User: What surface does this minibinder cover on its target, the C-type lectin domain family 4 member M-like protein of Amphibalanus amphitrite?

Target: MDAGTSTDICACPAGFSRCAGRCLMKLPQDQLNFTEAQEACGSLGAHLAVPRSTAENQCALSMAVGVDTWLGVSDRAVEGVYAAEDGGDPILLSSPFWGTGEPSDATGEFDCVQIWSNAWDDTLCSFNISSICQIRNCLTPECV

Starting binder: QSPPARRLISIIERALRESGGDLAIVIAYLEEFYRYAKENKDKLSEEDKEVLEQALGLLLREAGKTIEARHAIKEHIAVIVRELQ

This is the structural model for those sequences.
């Protein structure tokens, strides 16, 4: 018998779609501020999306479909340091995903990151917009 | 909304209605907004400020469609938000 052959099928939970190796969902709630969006994703075992490659970023852009959409990136804790909700390294100011001239806020009022016009943009955390969630541990939990 | 908040919302509505894509006109309205807000901020409730922030966000979305316009409008909004804190 087939001893020891493992199948590495990492299915996304219900409601999430696989794209670029991540499980993503555009939330049906489309008027949440940043904190509400974080909480909504958290209730699903997810966080706000954090694209880490060109392919992952294209996934998020395609799901946003020209609608202002929260990403899991902010400098609320330390001004100028864009922390990511996936627990990984901060997003660099040199990242190619930033829109031209972004992030533009040197004084701390625009602390939360959204997709706007197919690029990343810093904006007010209090704005009510759409959200994309990403599953925290989808990639490898059972894939040996 | 309080009377000062209604006046401030009216300034944003005029900016949206009358600018016709002219950034200088949008900026002039944002400067009018700032001056009135600065003189009247003690009369604004926290609920007023939330509504005003949403109105400013709408103006940014509708008038900030070029890189130049977006950055100029964001600079003015930042000054306004700081004043109202």
């Amino acid at each position: 018998m087939d001893a020891g052959t493992s199948t590495d099928i990492c299915a996304c939970p219900a409601g999430f779609s696989r794209c670029a190796g991540r499980c993503l969902m555009k939330l049906p709630q489309d008027q949440l501020n940043f904190t509400e969006a974080q909480e909504a994703c958290g209730s699903l075992g997810a966080h706000l999306a954090v694209p880490r490659s060109t392919a992952e970023n294209q996934c998020a852009l395609s799901m946003a479909v020209g609608v202002d959409t929260w990403l899991g990136v902010s400098d609320r804790a330390v001004e100028g340091v864009y922390a990511a909700e996936d627990g990984g390294d901060p997003i660099l100011l040199s990242s190619p995903f930033w829109g031209t001239g972004e992030p533009s806020d040197a004084t701390g009022e625009f602390d939360c990151v959204q997709i706007w016009s197919n690029a990343w943009d810093d904006t007010l955390c209090s704005f009510n917009i759409s959200s994309i969630c990403q599953i925290r541990n989808c990639l490898t939990p059972e894939c040996v | 909304q309080s009377p000062p908040a209604r006046r401030l919302i009216s300034i944003i509505e005029r900016a949206l209605r009358e600018s016709g894509g002219d950034l200088a006109i949008v900026i002039a309205y944002l400067e009018e907004f700032y001056r009135y807000a600065k003189e009247n901020k003690d009369k604004l409730s926290e609920e007023d400020k939330e509504v005003l922030e949403q109105a400013l966000g709408l103006l940014l979305r509708e008038a900030g469609k070029t890189i130049e316009a977006r950055h100029a409008i964001k600079e003015h909004i930042a000054v306004i938000v700081r004043e109202l804190q």

Model: It covers a patch of loops and strands. Binder helix 4 lies across the target's acidic Glu102, Glu109, Asp121 and Asp122 and aromatic Phe110 and Trp116, while helix 3 meets the target's Ser126. All structures and binding effects here are computed estimates, which only experiments could confirm.

User: Take the starting binder as the parent, the best design so far. Is the Ala78Ser mutant a weaker or stronger partner for the target?

Model: Apparently neither, by prediction. Ala78, on helix 4, only grazes the target's Thr107, Glu109 and Phe110. Serine adds a hydrogen bond to Thr107, which may merely substitute for one to water. The parent stays.

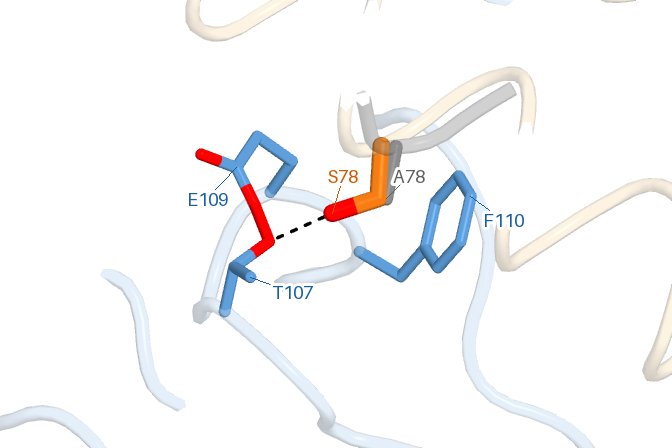
Ala78Ser, with the old side chain in gray, the new in orange, and the target's Thr107, Glu109 and Phe110 in blue. The close-ups each come from a single predicted structure, whose polar contacts are dashed; the text goes by what most predictions agree on, which may be fewer bonds.

User: Is the interaction likely to be reinforced by Ile67Glu with Arg82Ser?

Model: No, it is predicted to stay much as it is. On helix 4, Ile67 rests on the target's Thr100, and Arg82 hydrogen bonds to its Thr107 and forms a salt bridge with its Glu109. Both new side chains hardly reach those partners, suggesting that the original contacts are dispensable here.

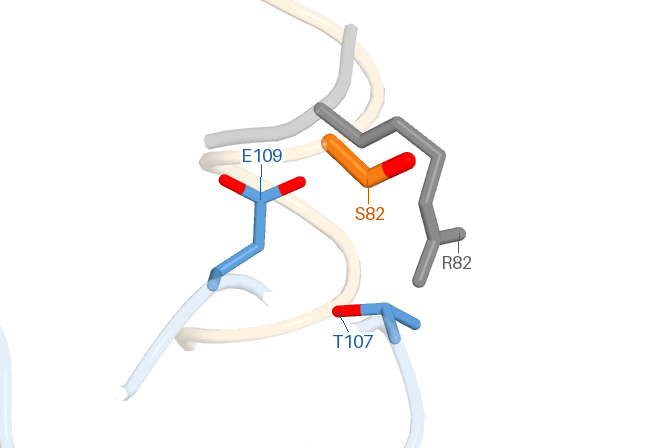
Arg82Ser beside the target's Thr107 and Glu109.

User: What's the effect of Arg70Ile with Lys74Glu on binding?

Model: Negative, and heavily so in the prediction. Both sit on helix 4. Arg70 lies against the target's Trp116 and pairs with its Asp121, while Lys74 forms salt bridges with its Glu102, Asp121 and Asp122. The mutant has no reliable placement on the target. Removing positive charges and putting a carboxylate among acids probably explains this, though the replacements aren't separated.

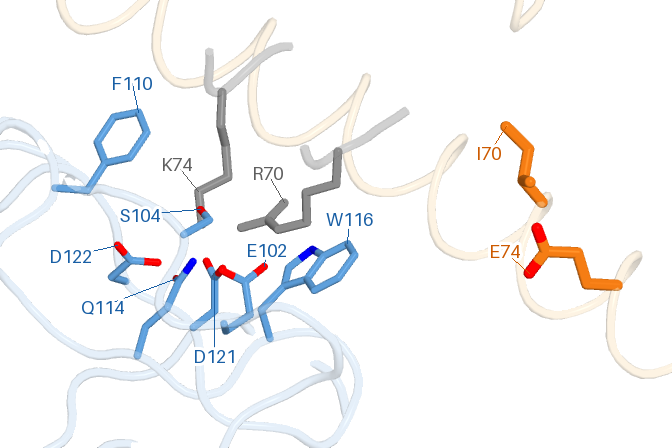
Arg70Ile and Lys74Glu laid onto the parent's pose, near the target's Glu102, Trp116, Asp121 and Asp122.

User: Assuming the Glu46Arg mutant were built, would it beat the parent at binding?

Model: Probably not; the models put them even. Position 46, on helix 3, makes no lasting target contact with either charge. Binder Ile77 loses its packing on the target's Phe110, at no evident cost.

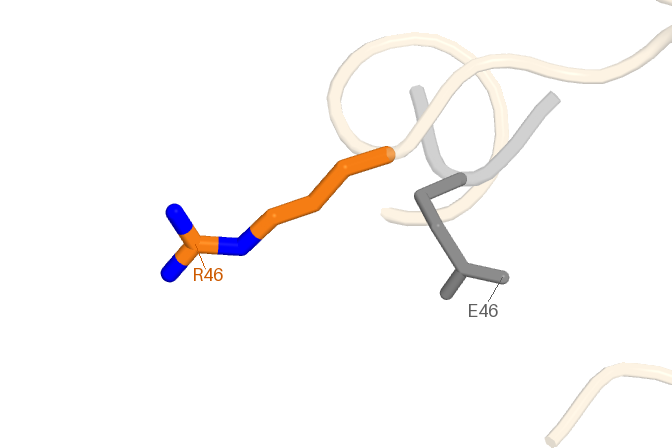
Glu46Arg, with no target residue close enough to draw.

User: Does Arg61Tyr make a weaker or stronger partner?

Model: Weaker, the prediction suggests. Arg61, on helix 3, just brushes the target's Asp68. With tyrosine, the models settle on no dependable pose, so contacts cannot explain the decline. The starting binder remains the parent.

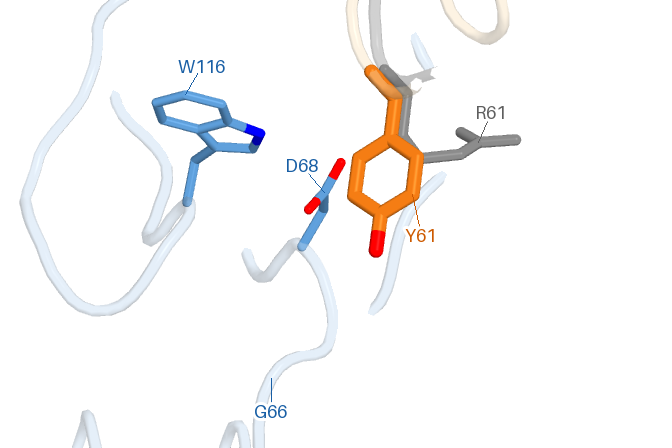
Arg61Tyr near the target's Gly66, Asp68 and Trp116.

User: Would Gln54Asn with Gly57Ala reinforce the interaction?

Model: Yes, it is predicted to be reinforced. On helix 3, Gln54 hydrogen bonds to the backbone of the target's Ser126; the shorter asparagine bonds to the backbone of Asn128 instead and nestles against Phe127 and Asn128. Gly57 scarcely reaches the target's Phe127, whereas alanine's methyl packs on both Leu124 and Phe127. Binder Glu50 also gains a hydrogen bond to the target's Asn33, and Arg61 settles against its Asp68 and Phe127.

Helix 3 seems better seated, though neither replacement can take sole credit. This mutant becomes the parent.

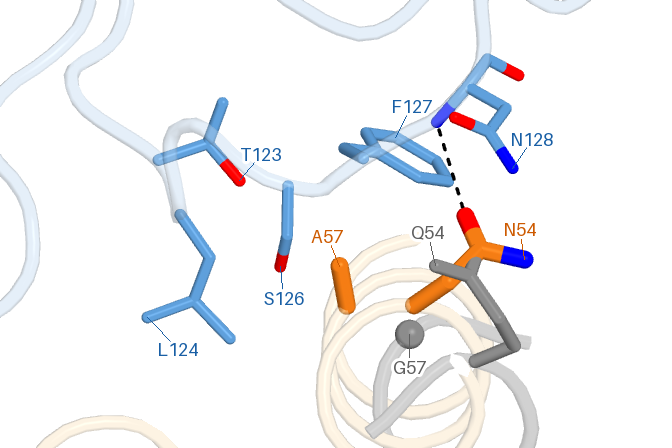
Gln54Asn and Gly57Ala beside the target's Leu124, Ser126, Phe127 and Asn128.

User: What does Ala78Trp do to binding?

Model: Negative, by a large predicted margin. Ala78 now sits against the target's Glu109. Tryptophan spreads over that loop's Asp105, Gly108 and Glu109, and binder Gln85 gains a hydrogen bond to Glu109. But helix 3 loses contacts with the target's Asn33, Leu124 and Phe127. A ring this large may lever the binder out of position.

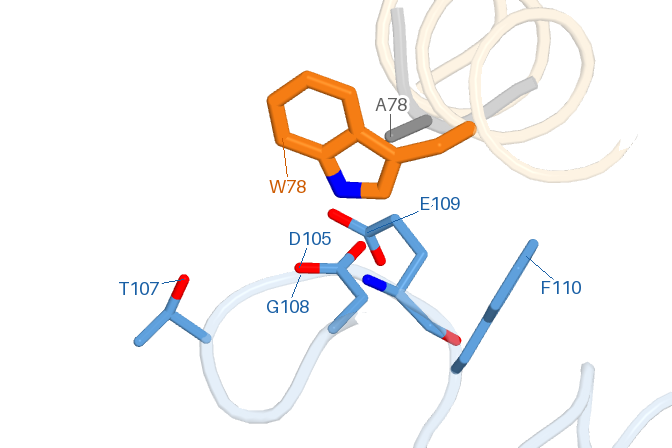
Ala78Trp against the target's Asp105, Gly108 and Glu109.

User: If built, would a mutant with Leu56Asn and Ala57Phe outdo the parent?

Model: Probably not; it is expected to fall short. On helix 3, Leu56 skims the target's Leu124, and asparagine makes no stable contact. Phenylalanine at 57 keeps the target's Phe127 but trades Leu124 for Ile129. Binder Glu50, Asn54 and Arg61 each lose a contact, though Arg82 gains one. The ring may be displacing the helix, but Leu56Asn could contribute too.

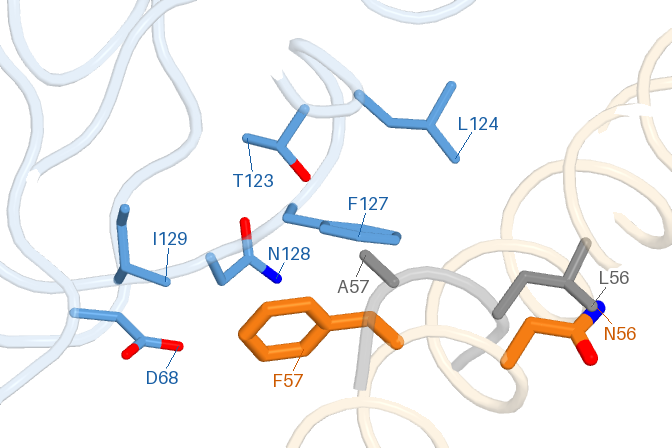
Leu56Asn and Ala57Phe near the target's Leu124, Phe127 and Ile129.

User: Is the Arg61Trp mutant a weaker or stronger partner?

Model: Weaker, as modelled. In this parent, Arg61 forms a salt bridge with the target's Asp68 and leans on its Phe127. Tryptophan keeps both neighbours and reaches the target's Trp116, but offers Asp68 only a hydrogen bond. The extra packing apparently fails to repay the lost charge pair.

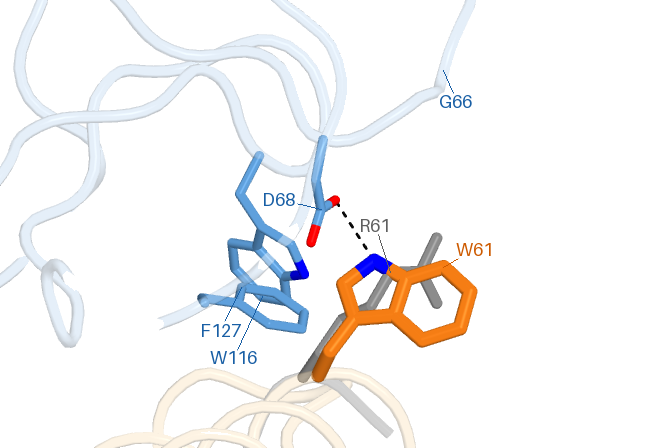
Arg61Trp among the target's Asp68, Trp116 and Phe127.

User: Are His71Arg and Ile77Tyr together likely to reinforce the interaction?

Model: No, the prediction has it undermined. On helix 4, His71 fits against the target's Gly101 and Ser104 and hydrogen bonds to the Gly101 backbone; arginine bonds to the Thr100 backbone instead and loses that packing. Ile77 touches the target's Phe110, and tyrosine extends to Glu109 and Leu124 as well. Some contacts form elsewhere, but binder Glu50, Glu53 and Asn54 lose hydrogen bonds, suggesting that the larger pair shifts the fit.

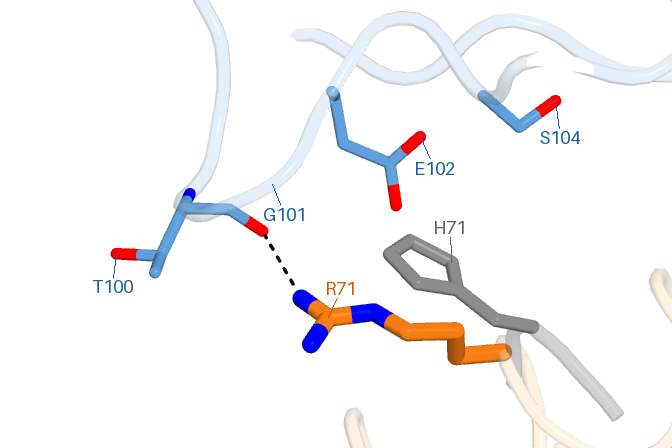
His71Arg beside the target's Thr100, Gly101 and Ser104.

User: And the effect of Arg70Phe with Ile77Thr?

Model: Negative, with a steep predicted drop. Arg70 pairs with the target's Glu102 and Asp121 while resting on its Trp116, and Ile77 covers its Phe110. The mutant finds no convincing pose. Phenylalanine cannot form salt bridges, and threonine offers less hydrophobic surface; either or both may be responsible.

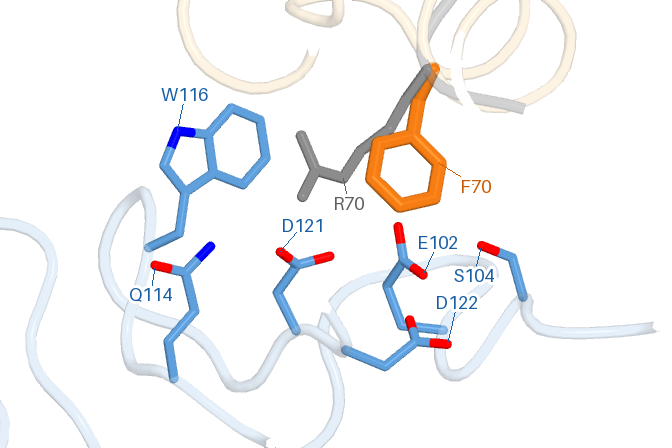
Arg70Phe laid onto the parent's pose, near the target's Glu102, Trp116 and Asp121.

User: Supposing Ala78Lys and Val81Glu were built in together, would that beat the parent?

Model: Probably not; it is predicted to fall far short. Both original helix 4 residues pack against the target's Glu109, and the mutant cannot be placed with confidence. Lysine might seem suited to an acidic neighbour, but may be too long here, while glutamate at 81 could be repelled.

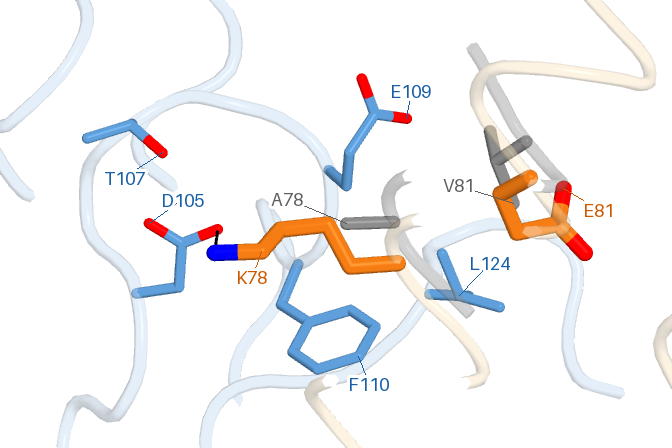
Ala78Lys and Val81Glu near the target's Thr107, Glu109 and Phe110.

User: Do Leu58Phe and Ile67Gly make a weaker or stronger partner?

Model: Neither, going by the models. Leu58, on helix 3, only skirts the target's Phe127, and phenylalanine packs against it. Glycine at 67 gives up the contact with the target's Thr100. Gain and loss may cancel, or both may be minor. The parent is unchanged.

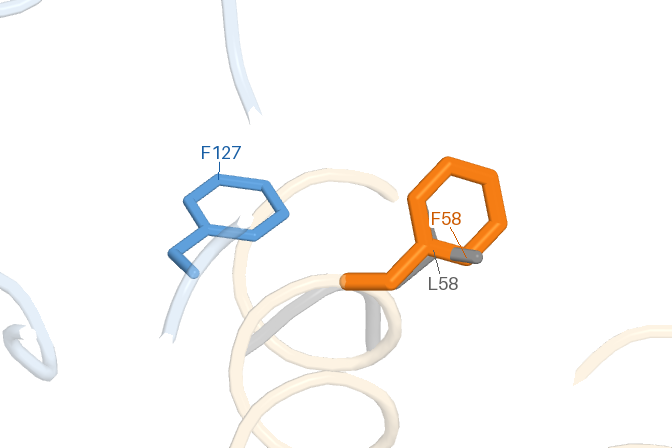
Leu58Phe beside the target's Phe127.

User: Is Ala57Phe on its own likely to reinforce the interaction?

Model: No, it is expected to undermine it. Alanine sits against the target's Leu124 and Phe127, while the ring leaves Leu124 and lies on Asp68, Phe127 and Ile129. Binder Asn54 gains a backbone hydrogen bond, but Arg61 loses its packing and Glu50 its bond to the target's Asn33. So phenylalanine is unfavorable even without Leu56Asn, perhaps because it intrudes on Arg61's space.

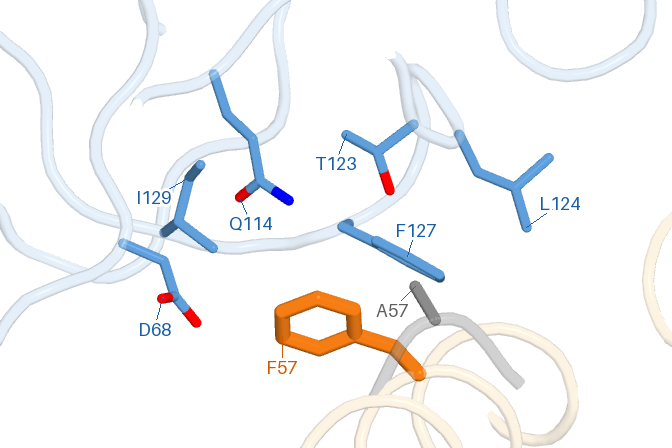
Ala57Phe among the target's Asp68, Leu124, Phe127 and Ile129.

User: What's the effect of Arg61Tyr on the present parent?

Model: Positive, according to the prediction. Arginine's salt bridge to the target's Asp68 goes, but tyrosine hydrogen bonds to its Gln114, Asp121 and Thr123, with the ring against Trp116 and Phe127. Tryptophan lacks that hydroxyl and does not form this network. Binder Leu58 gains packing, while Glu50, Ala57 and Arg70 each give up a contact, the last its salt bridge to the target's Asp121.

The same replacement is unfavorable in the starting binder, so Asn54 and Ala57 presumably position helix 3 to suit it. This mutant is the new parent.

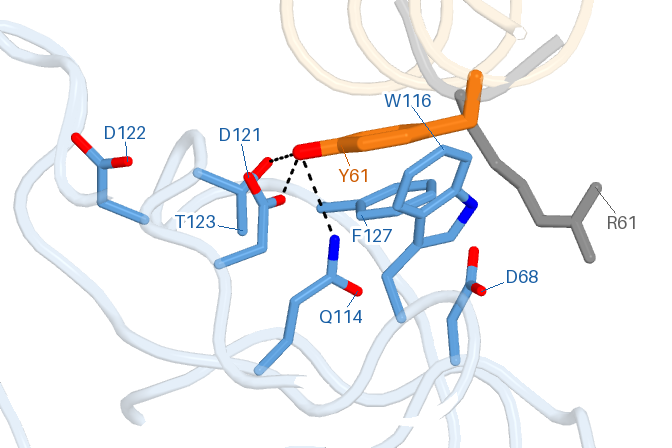
Arg61Tyr among the target's Gln114, Trp116, Asp121, Thr123 and Phe127.

User: Were it built, would a mutant with Lys65Ile and Lys74Glu bind better than the parent?

Model: Probably not; the models leave it far behind. Lys65, in a binder loop, hardly meets the target's Trp116, whereas Lys74 sits among its Glu102, Asp121 and Asp122. No trustworthy pose emerges. Both mutants carrying Lys74Glu fare very badly, which points to charge repulsion, although that replacement never appears alone.

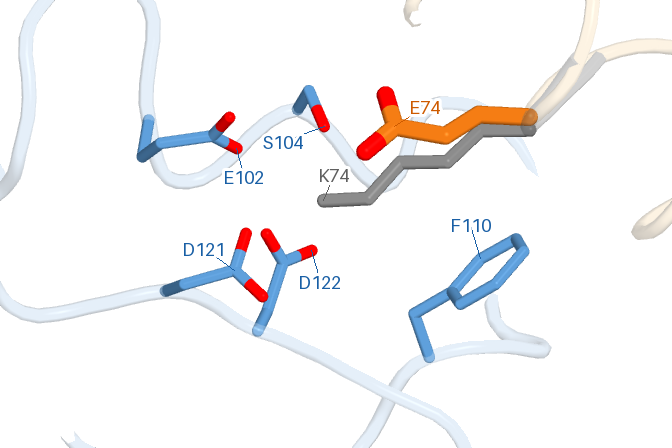
Lys74Glu laid onto the parent's pose, facing the target's Glu102, Asp121 and Asp122.

User: Is the mutant with Ile25Glu and Leu58Lys a weaker or stronger partner?

Model: Stronger, it appears from the prediction. Position 25, on helix 2, has no persistent target contact before or after. Leu58 packs on the target's Phe127, while lysine only grazes its Gln31 and Phe127. These contacts don't explain the gain. Both replacements carry forward into the new parent.

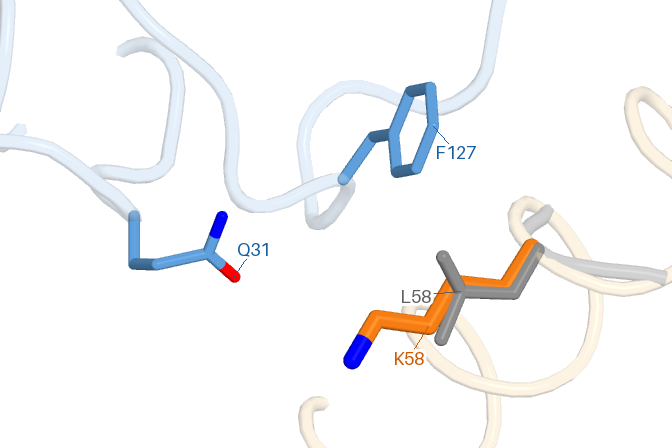
Leu58Lys near the target's Gln31 and Phe127.

User: Is Ala57Leu likely to reinforce the interaction?

Model: Yes, likely reinforced, as computed. Alanine now packs only on the target's Phe127, and leucine spans Leu124 and Phe127. Binder Glu50, Glu53 and Asn54 gain contacts with the target's Asn128, Leu124 and Ser126 respectively, though Tyr61 loses packing on its Thr123 and His71 a hydrogen bond to its Glu102. Leucine seems to fill this hydrophobic spot better than the rigid phenylalanine ring does in an earlier parent. This mutant takes over as parent.

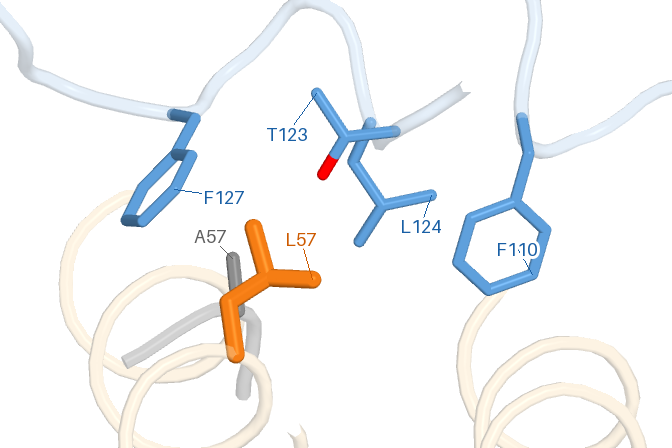
Ala57Leu against the target's Leu124 and Phe127.

User: What's the effect of Tyr61Val with Arg82His?

Model: Negative, and the predicted loss is large. Valine keeps only the target's Trp116, surrendering tyrosine's hydrogen bonds to Gln114, Asp121 and Thr123. Histidine turns Arg82's salt bridge with the target's Glu109 into a hydrogen bond. Binder Arg70 regains the target's Asp121, but Glu50 and Asn54 lose hydrogen bonds to its Asn128. Since an earlier mutant tolerates losing Arg82, Tyr61Val is the likelier cause.

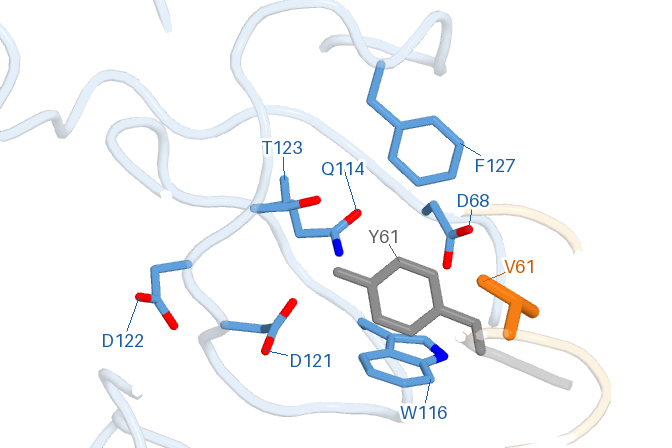
Tyr61Val near the target's Gln114, Trp116, Asp121 and Thr123.

User: Which design is best overall?

Model: The last parent, which is predicted to bind far better than the start, with a confidently modelled interface. Relative to the start, it carries Ile25Glu, Gln54Asn, Gly57Leu, Leu58Lys and Arg61Tyr.

Final binder: QSPPARRLISIIERALRESGGDLAEVIAYLEEFYRYAKENKDKLSEEDKEVLENALLKLLYEAGKTIEARHAIKEHIAVIVRELQ

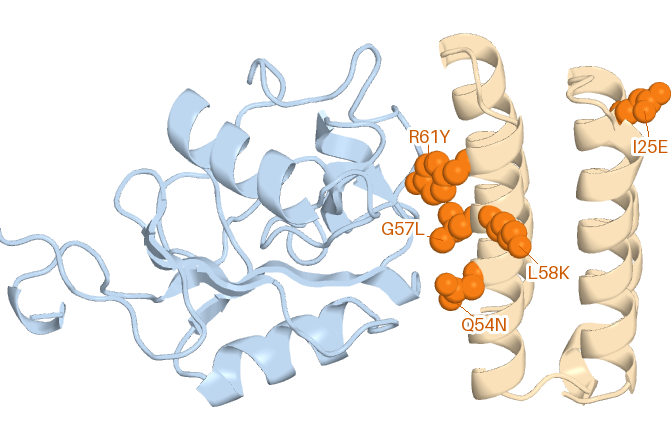
The final complex, with the target in pale blue, the binder in pale orange, and side chains that differ from the start as orange spheres.

User: So what does this target want from a binder?

Model: On helix 4, the predictions favor positive side chains, Lys74 and Arg70, facing the target's Glu102, Asp121 and Asp122. They also favor a small residue at 78 and keeping His71, Ile77 and Val81, though evidence for all but position 78 comes from paired replacements.

On helix 3, they favor a short polar Asn54 along the target's Ser126 to Asn128, an aliphatic Leu57 on its Leu124 and Phe127, and, with that helix seated, Tyr61 to combine aromatic packing with hydrogen bonds to its Gln114, Asp121 and Thr123. Binder positions 46, 67 and 82 look tolerant.

They argue against glutamate at 74, uncharged side chains at 70, bulk at 78, phenylalanine at 57, and tryptophan or valine at 61. Extra contacts at one position are a poor bargain when they unseat the rest of the interface.